Target, a PilZ domain-containing protein from Methylobacterium: MNERRIDERRRKDEAGLIAIDEHTTLPCIIYDISASGVRLILPETALVPDTFILHSACIEGIEVCRVVWRSDETIGATFSRTAA

Starting design, a helical minibinder of 94 residues: SRKEALIRGSARWLRKWRRGERSASQVKAYLESIYIGAEVDEDYEALAEIVAMAEDEPDFIDQLLRRLGRAAARTRSRRLKRFFRYLHRRYGRR

Predicted complex (target, then binder):
Amino acid sequence: MNERRIDERRRKDEAGLIAIDEHTTLPCIIYDISASGVRLILPETALVPDTFILHSACIEGIEVCRVVWRSDETIGATFSRTAA
Amino acid sequence: SRKEALIRGSARWLRKWRRGERSASQVKAYLESIYIGAEVDEDYEALAEIVAMAEDEPDFIDQLLRRLGRAAARTRSRRLKRFFRYLHRRYGRR
Repeated sequence: MNERRIDERRRKDEAGLIAIDEHTTLPCIIYDISASGVRLILPETALVPDTFILHSACIEGIEVCRVVWRSDETIGATFSRTAA
Repeated sequence: SRKEALIRGSARWLRKWRRGERSASQVKAYLESIYIGAEVDEDYEALAEIVAMAEDEPDFIDQLLRRLGRAAARTRSRRLKRFFRYLHRRYGRR
């Protein structure tokens, strides 16, 4: 576990969609979310590219995410922040 | 293919839920993500395939339909209600 200092993580267990391309999504669970990133649960994490787009009602619009780590069924990802 | 691997993985994962290895909220969220994905992709076949792959597990089918039925009864979404009726007609015991 890489979240030793969790102060803004909020448990969600909400539906999410990972967009692979215009015609392909991968369903997932948003396990929790913070200002900097997200943990996702899905059956086959190897199918998720290192950079992906995440859709969810709990995220206004979309987020570009970068995988930080993955296990068999869990992905820890950070939001790609655009430098000002 | 990626779709086929996702379907098989999802079926194993829902069986893990029956064994107590996933919480009810997690199963609900995942099934919701499949519905939403099916509407985005205009393809409900993945969820129907998951149910078909577990067809020799009648307790799983009954529990899945019961949970989906509760969700369909509480939602305003006409698409979710129609999808539940489809699954119930096809796999339900009435």

The site lies mostly on the target's β-strands. Target A15, L17, P27, I29, I41, L42 and the loop residue P43 offer nonpolar surface, while target D13, E14, E44 and E73 supply negative charge. The binder meets it mainly through helices 1 and 2. All structures and binding outcomes here are computed, and none was measured. Every edit is made to the binder, on the running best, which begins as the starting design.

## Candidate 1

Q: Binder R2 touches target T24, S33 meets target A15 and P27 and hydrogen-bonds to the target's C28 backbone, and D41 hydrogen-bonds to target T25. With R2F, S33T and D41E, would the binder hold on more firmly?

A: No, much less firmly, by prediction. No reliable bound arrangement emerges. Threonine's extra methyl may crowd the target strand, though the other edits could also be responsible.

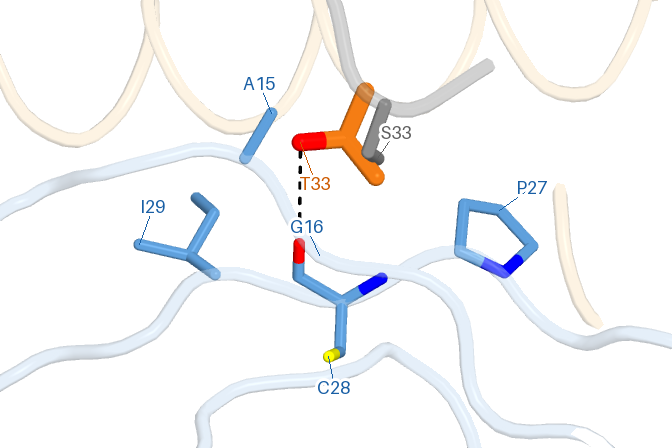
S33T near target A15, P27 and C28, with the old side chain gray, the new one orange and target residues blue. Here and below, any dashes link polar atoms that lie close in one sampled model; some don't hold up in repeat predictions, and the text doesn't count them.

## Candidate 2

Q: Binder G9 grazes target P43, R22 forms a salt bridge with target E73, and S25 hydrogen-bonds to target D13. Are G9F, R22Y and S25K worth making?

A: Not for binding; little change is expected. F9 rests against target L26, P27, L42 and P43, and K25 bonds to the target's K12 backbone. Y22 gives up the salt bridge, and binder W13 and Y30 lose some packing, so gains and losses may cancel. The edits are not kept.

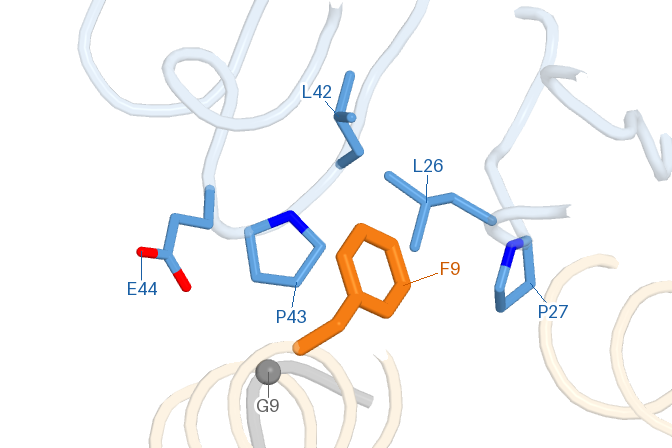
G9F near target L26, P27, L42 and P43, with the old binder laid onto the new pose.

## Candidate 3

Q: Binder K16, in helix 1, pairs with target E73, and Q26, in helix 2, lies against target I29. Is K16N with Q26I an upgrade over the running best?

A: No, it is a large predicted downgrade, with no dependable placement on the target. Losing a positive charge beside a glutamate could hurt, as could replacing flexible glutamine with branched isoleucine.

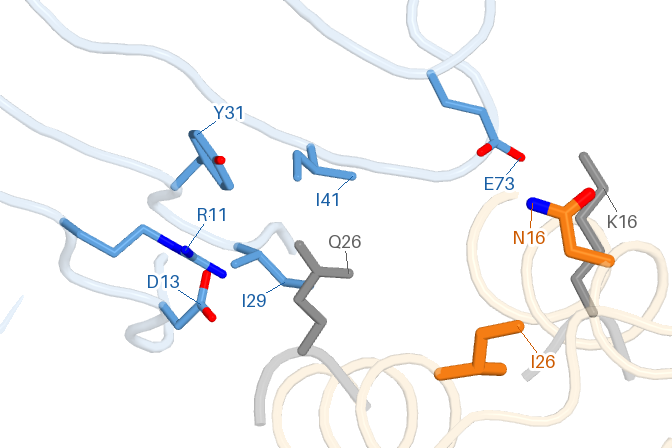
Q26I and K16N laid onto the earlier design's pose, near target D13, I29 and E73.

## Candidate 4

Q: Binder G9 skims target P43, Q26 contacts target I29, and D41 bonds to target T25. If a variant with G9N, Q26L and D41E were built, would it beat the running best?

A: Probably not; it is predicted to fall far short. Its position on the target is uncertain, so contacts cannot explain the loss.

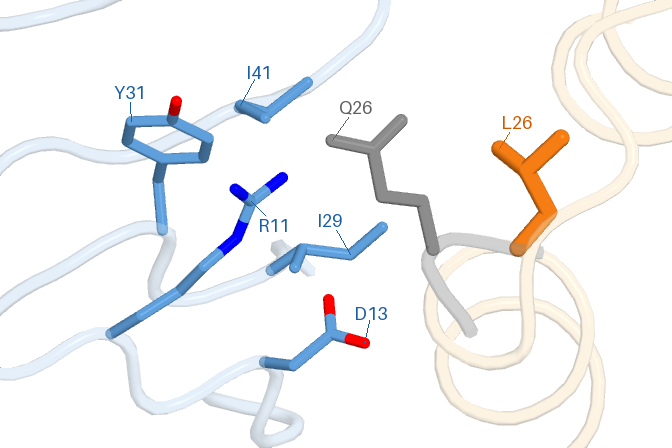
Q26L near target D13, I29, Y31 and I41.

## Candidate 5

Q: In helix 2, binder Q26 and I34 rest on target I29 and P27, respectively. Had the binder carried Q26L and I34M, would it grip more firmly?

A: No, a far weaker grip is predicted, and no convincing complex forms. Both new side chains are nonpolar, which suggests that hydrophobicity alone is not enough here. Glutamine's polar tip or isoleucine's shape may matter.

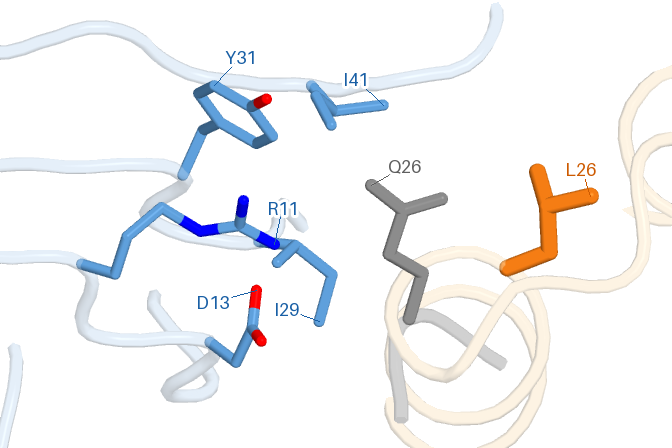
Q26L beside target R11, D13, I29 and I41.

## Candidate 6

Q: Binder W13 covers target I29, I41 and P43 and hydrogen-bonds to target E73. Binder S33 sits on target A15 and P27 and bonds to the target's C28 backbone. Are W13F and S33A worth it?

A: Probably, yes. A gain in binding is predicted, and both edits carry forward. F13 touches target I29, A33 keeps target A15 and P27, and binder R8 gains a salt bridge to target E44. Although both edits remove hydrogen bonds, smaller nonpolar side chains may let the helices settle better. Neither edit can be credited alone.

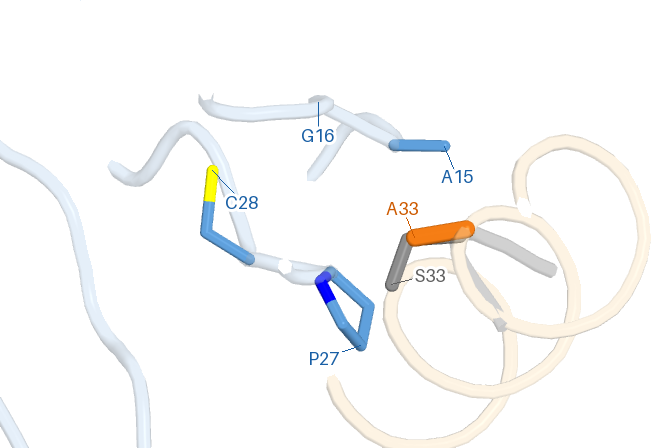
S33A near target A15, G16, P27 and C28.

## Candidate 7

Q: Binder R8 pairs with target E44, E32 brushes target A15, and D41, in helix 3, lies against target T24 and T25, hydrogen-bonding to the latter. Do R8Q, E32Q and D41R make an upgrade?

A: No, a downgrade is predicted. Q8 loses the salt bridge, Q32 still only brushes the target, and R41 keeps the hydrogen bonds but not the packing. Binder R2 and R12 also lose packing, so a generally looser fit may be the cause.

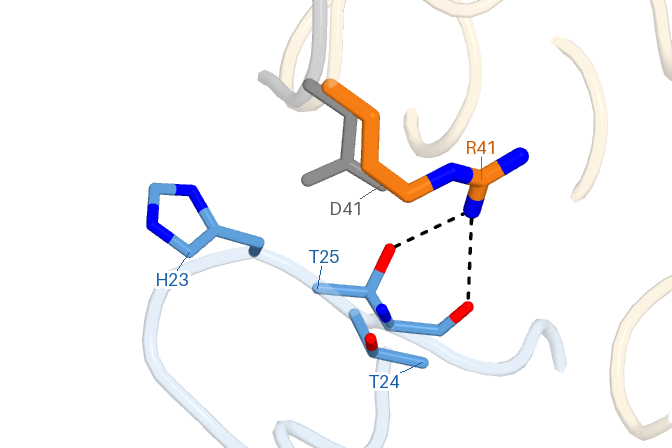
D41R near target H23, T24 and T25.

## Candidate 8

Q: Binder E39, in a loop, has no lasting target contact, while D41 engages target T24 and T25. Would a variant built with E39K and D41S outdo the running best?

A: Probably not; its computed binding falls short. Neither new residue holds the target, and binder R12 loses its salt bridge to target E44, although R2 gains a hydrogen bond to target T24. Serine may be too short to replace aspartate here.

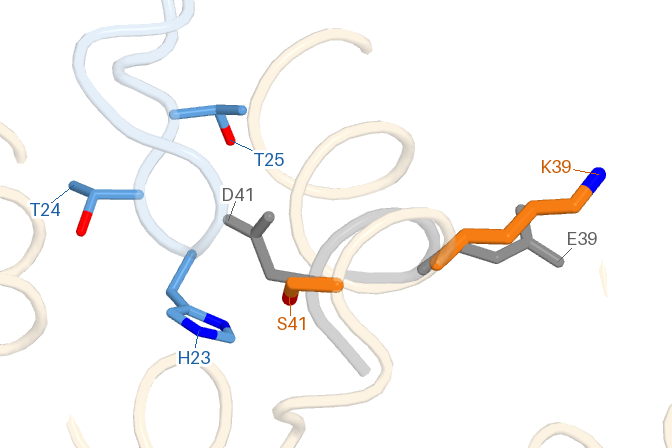
D41S and E39K, with target H23, T24 and T25.

## Candidate 9

Q: Binder Q63 and L68, in helix 4, make no stable contact with the target. With Q63E and L68I, would the binder hold on more firmly?

A: No, about as firmly as before, by prediction. The new residues also stay clear of the target, which probably explains the tie. The running best is unchanged.

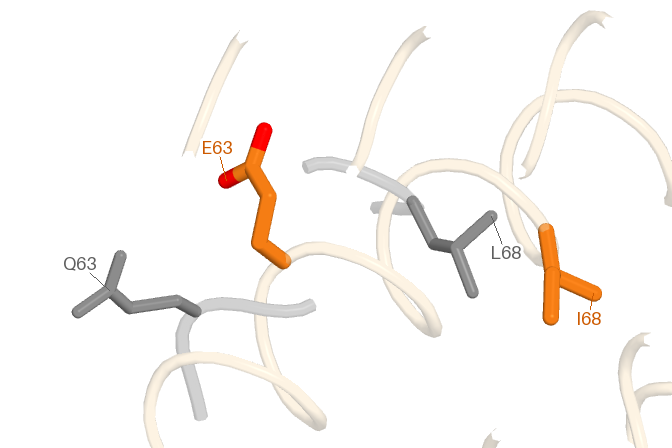
Q63E and L68I, with no target residue close enough to draw.

## Candidate 10

Q: Binder R8 and K16 form salt bridges with target E44 and E73, respectively, and I34 leans on target P27. Are R8K, K16I and I34K worthwhile?

A: Probably not; binding is predicted to fall sharply, with no trustworthy pose. Isoleucine cannot keep a salt bridge, and K34 would bring charge against a nonpolar proline ring. Either could be costly.

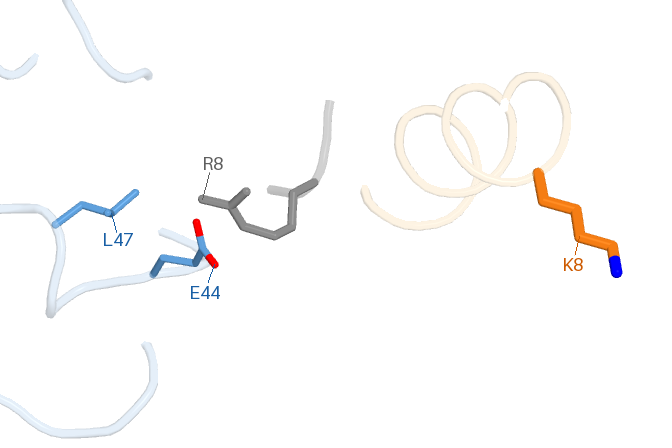
R8K laid onto the earlier design's pose, near target E44 and L47.

## Candidate 11

Q: Binder R22 pairs with target E73, A29 nestles against target E14 and I29, and Y30 lies over the patch around target P27. Is the combination R22K, A29F and Y30F an upgrade?

A: No, it is a steep predicted downgrade, and the binder finds no clear seat. Two edits are fairly conservative, so the likeliest suspect is F29, a ring where only a methyl sat.

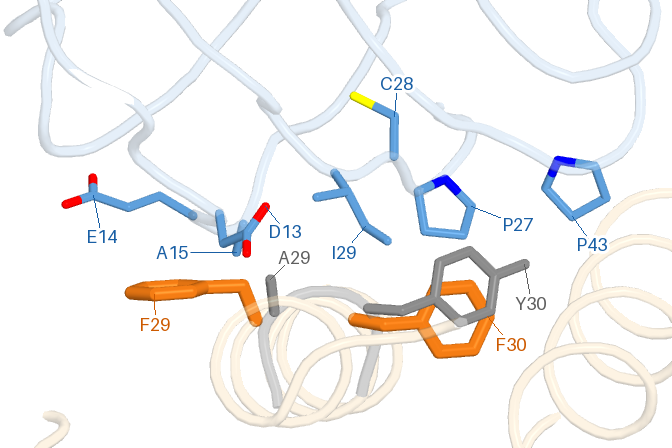
A29F and Y30F laid onto the earlier design's pose, near target E14, P27, I29 and P43.

## Candidate 12

Q: Binder R2 touches target T24 and bonds to the target's T25 backbone. Binder A33 meets target A15 and P27, and I34 shares that proline. If built, would a variant with R2E, A33L and I34T beat the running best?

A: Probably not; it is expected to trail badly, and no reliable complex appears. Leucine may not fit alanine's space, and R2E adds negative charge facing an acidic target.

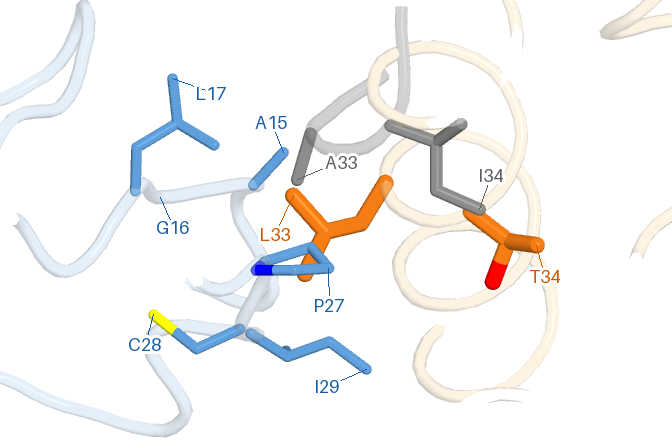
A33L and I34T near target A15, L17 and P27.

## Candidate 13

Q: Binder L6, in helix 1, rests on target P27, and E32 just reaches target A15. Had the binder carried L6F and E32I, would its hold be firmer?

A: No, a weaker hold is predicted. F6 still meets target P27 and I32 now sits against target A15, but binder R8 loses target E44 and R2 moves from target T24 to L47. The larger ring may shift helix 1, though the contacts do not settle the cause.

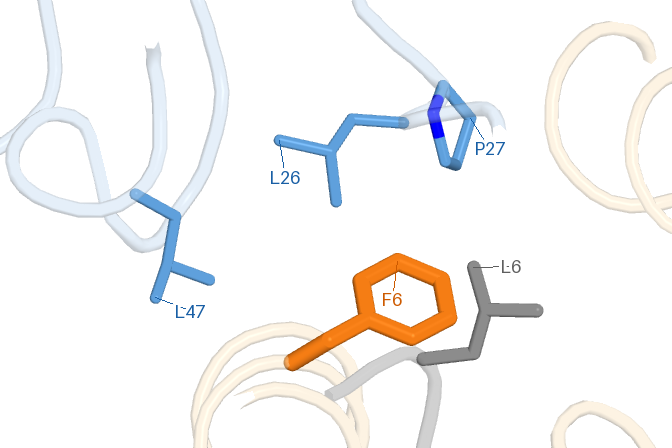
L6F near target L26, P27 and L47.

## Candidate 14

Q: Binder R2 contacts target T24 and T25, S25 hydrogen-bonds to target D13, and A29 abuts target E14 and I29. Are R2Y, S25H and A29W worth making?

A: Probably not; a large drop in binding is predicted, without a credible pose. Two bulkier residues a turn apart could push helix 2 off the strands.

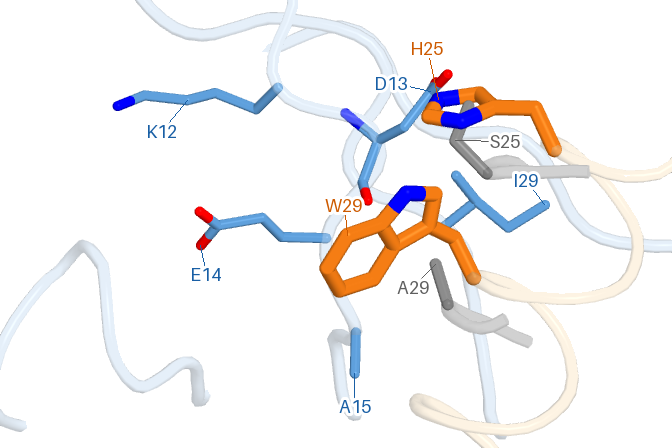
A29W and S25H laid onto the earlier design's pose, near target D13, E14 and I29.

## Candidate 15

Q: Binder R8 pairs with target E44, and A29 fits against target E14 and I29. Is R8E with A29W a step up for binding?

A: No, it is predicted to be a long step down, and the bound arrangement is unresolved. Tryptophan probably overfills the space, while E8 may repel target E44.

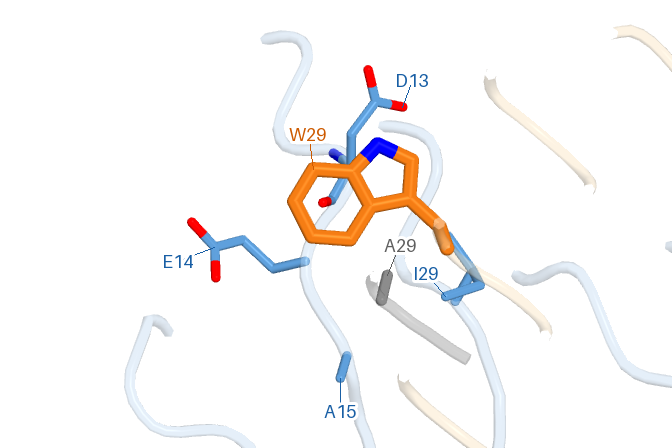
A29W near target D13, E14, A15 and I29.

## Candidate 16

Q: Binder Q26 touches target I29, A33 touches target A15 and P27, and D41 engages target T24 and T25. Would a variant with Q26V, A33M and D41N bind better than the running best?

A: Probably not; its modelled binding is far poorer, with no settled placement. Methionine may crowd position 33, as suspected for threonine and leucine, but the other two edits also alter contacting residues.

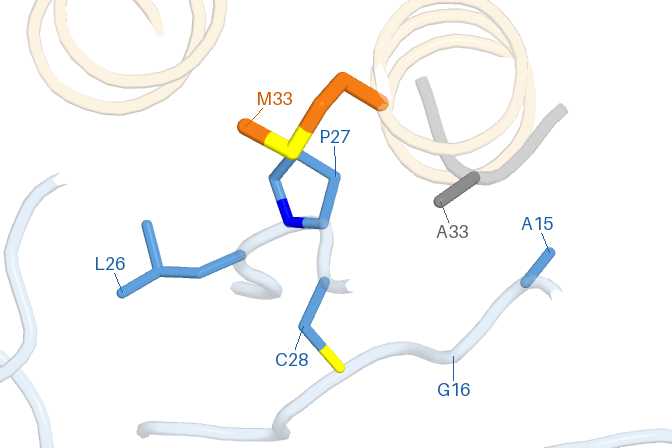
A33M laid onto the earlier design's pose, near target A15, P27 and C28.

## Candidate 17

Q: Binder E32 grazes target A15, while E39 in the loop and D43 in helix 3 have no lasting target contact. With E32V, E39K and D43E, would the binder hold on more firmly?

A: Yes, much more firmly, by prediction, and all three edits carry forward. V32 settles against target A15, while K39 and E43 make no stable contact. Binder F13 gains target L42 and P43, and R67 bonds to the target's D13 backbone, although R8 loses its salt bridge.

Valine's fit and reduced negative charge near an acidic site may both help. No edit is isolated, however, and both E39K and a nonpolar residue at 32 also appear in losing candidates.

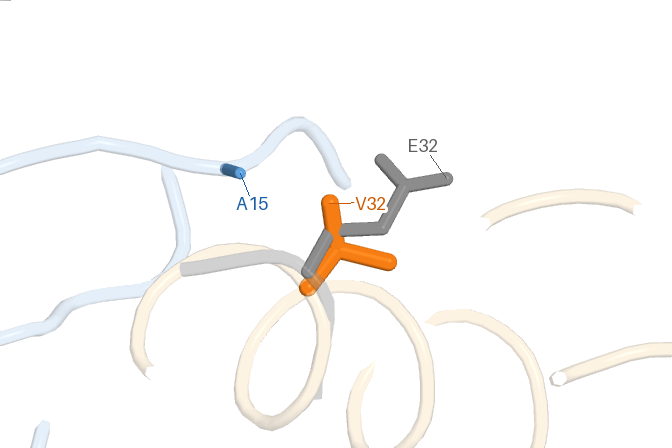
E32V beside target A15.

## Candidate 18

Q: Binder Q26, A29 and Y30 all touch target I29. A29 also meets target D13 and E14, and Y30 covers target P27, C28 and P43. Are Q26F, A29D and Y30F worth it?

A: Probably not; binding is predicted to fall heavily. F26 reaches target I29 and I41, and F30 keeps tyrosine's contacts, but D29 makes only glancing contact and binder S25 lets go of target D13. Repulsion between the new aspartate and target D13 and E14 is a plausible cause.

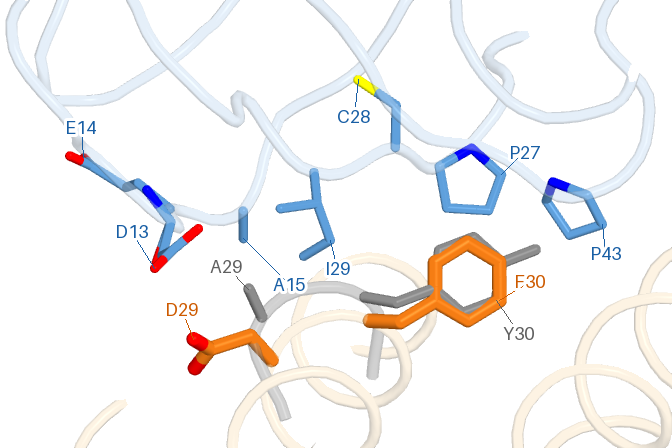
Y30F and A29D near target D13, E14, P27 and I29.

## Candidate 19

Q: Binder A29 meets target D13, E14 and I29, Y30 spans target P27 to I29 and P43, and A33 meets target A15 and P27. Do A29Q, Y30F and A33P upgrade the running best?

A: No, they are a major predicted downgrade, with no dependable pose. Proline may distort helix 2, and glutamine may be too large for position 29.

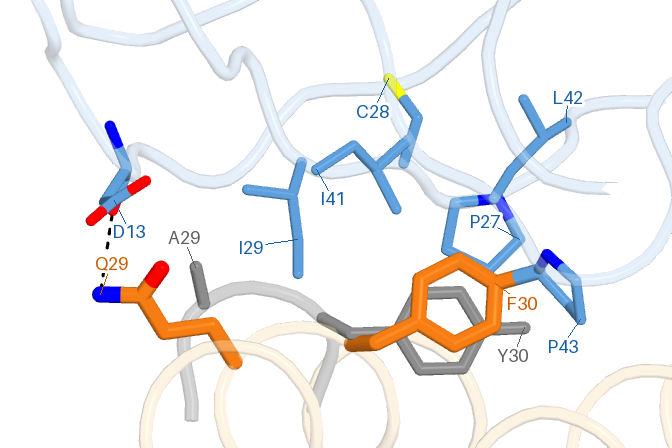
Y30F and A29Q near target D13, P27, I29 and P43.

## What the predictions favor

The overall best is candidate 17, which carries W13F, E32V, S33A, E39K and D43E and is predicted to bind far better than the start: SRKEALIRGSARFLRKWRRGERSASQVKAYLVAIYIGAKVDEEYEALAEIVAMAEDEPDFIDQLLRRLGRAAARTRSRRLKRFFRYLHRRYGRR

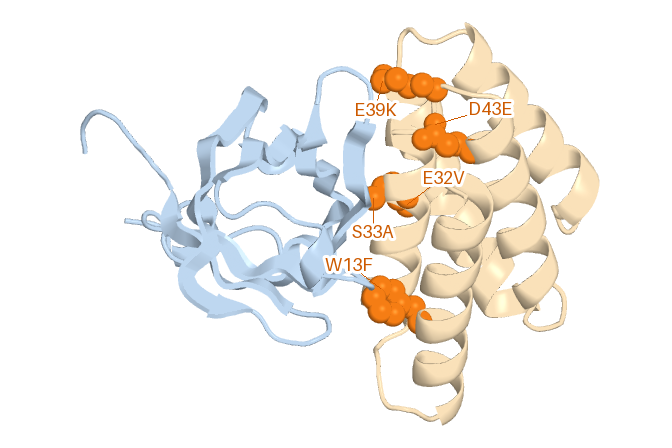
The final complex, with the target pale blue, the binder pale orange and side chains that differ from the start as orange spheres.

The predictions favor a close, mostly nonpolar fit over target A15, P27, I29 and P43. Alanines at binder positions 29 and 33 appear to let helix 2 lie against the strands. Around them, binder F13 and Y30 provide aromatic packing, and L6, V32, I34 and I36 provide aliphatic packing. Binder Q26 is worth keeping against target I29, since every candidate with a nonpolar replacement fares far worse.

At the rim, the favored design offers polar and positive partners. Binder K16 and R22 pair with target E73, S25 hydrogen-bonds to target D13, and R2, R12 and R67 bond to the target's backbone. The salt bridge from binder R8 appears dispensable.

The predictions argue against bulk or negative charge at binder position 29, larger side chains or proline at 33, and replacing K16 or I34. Candidates that replace binder D41 also lose, although it is not among the final contacts. Because every candidate combines edits, these preferences for individual positions remain inferences.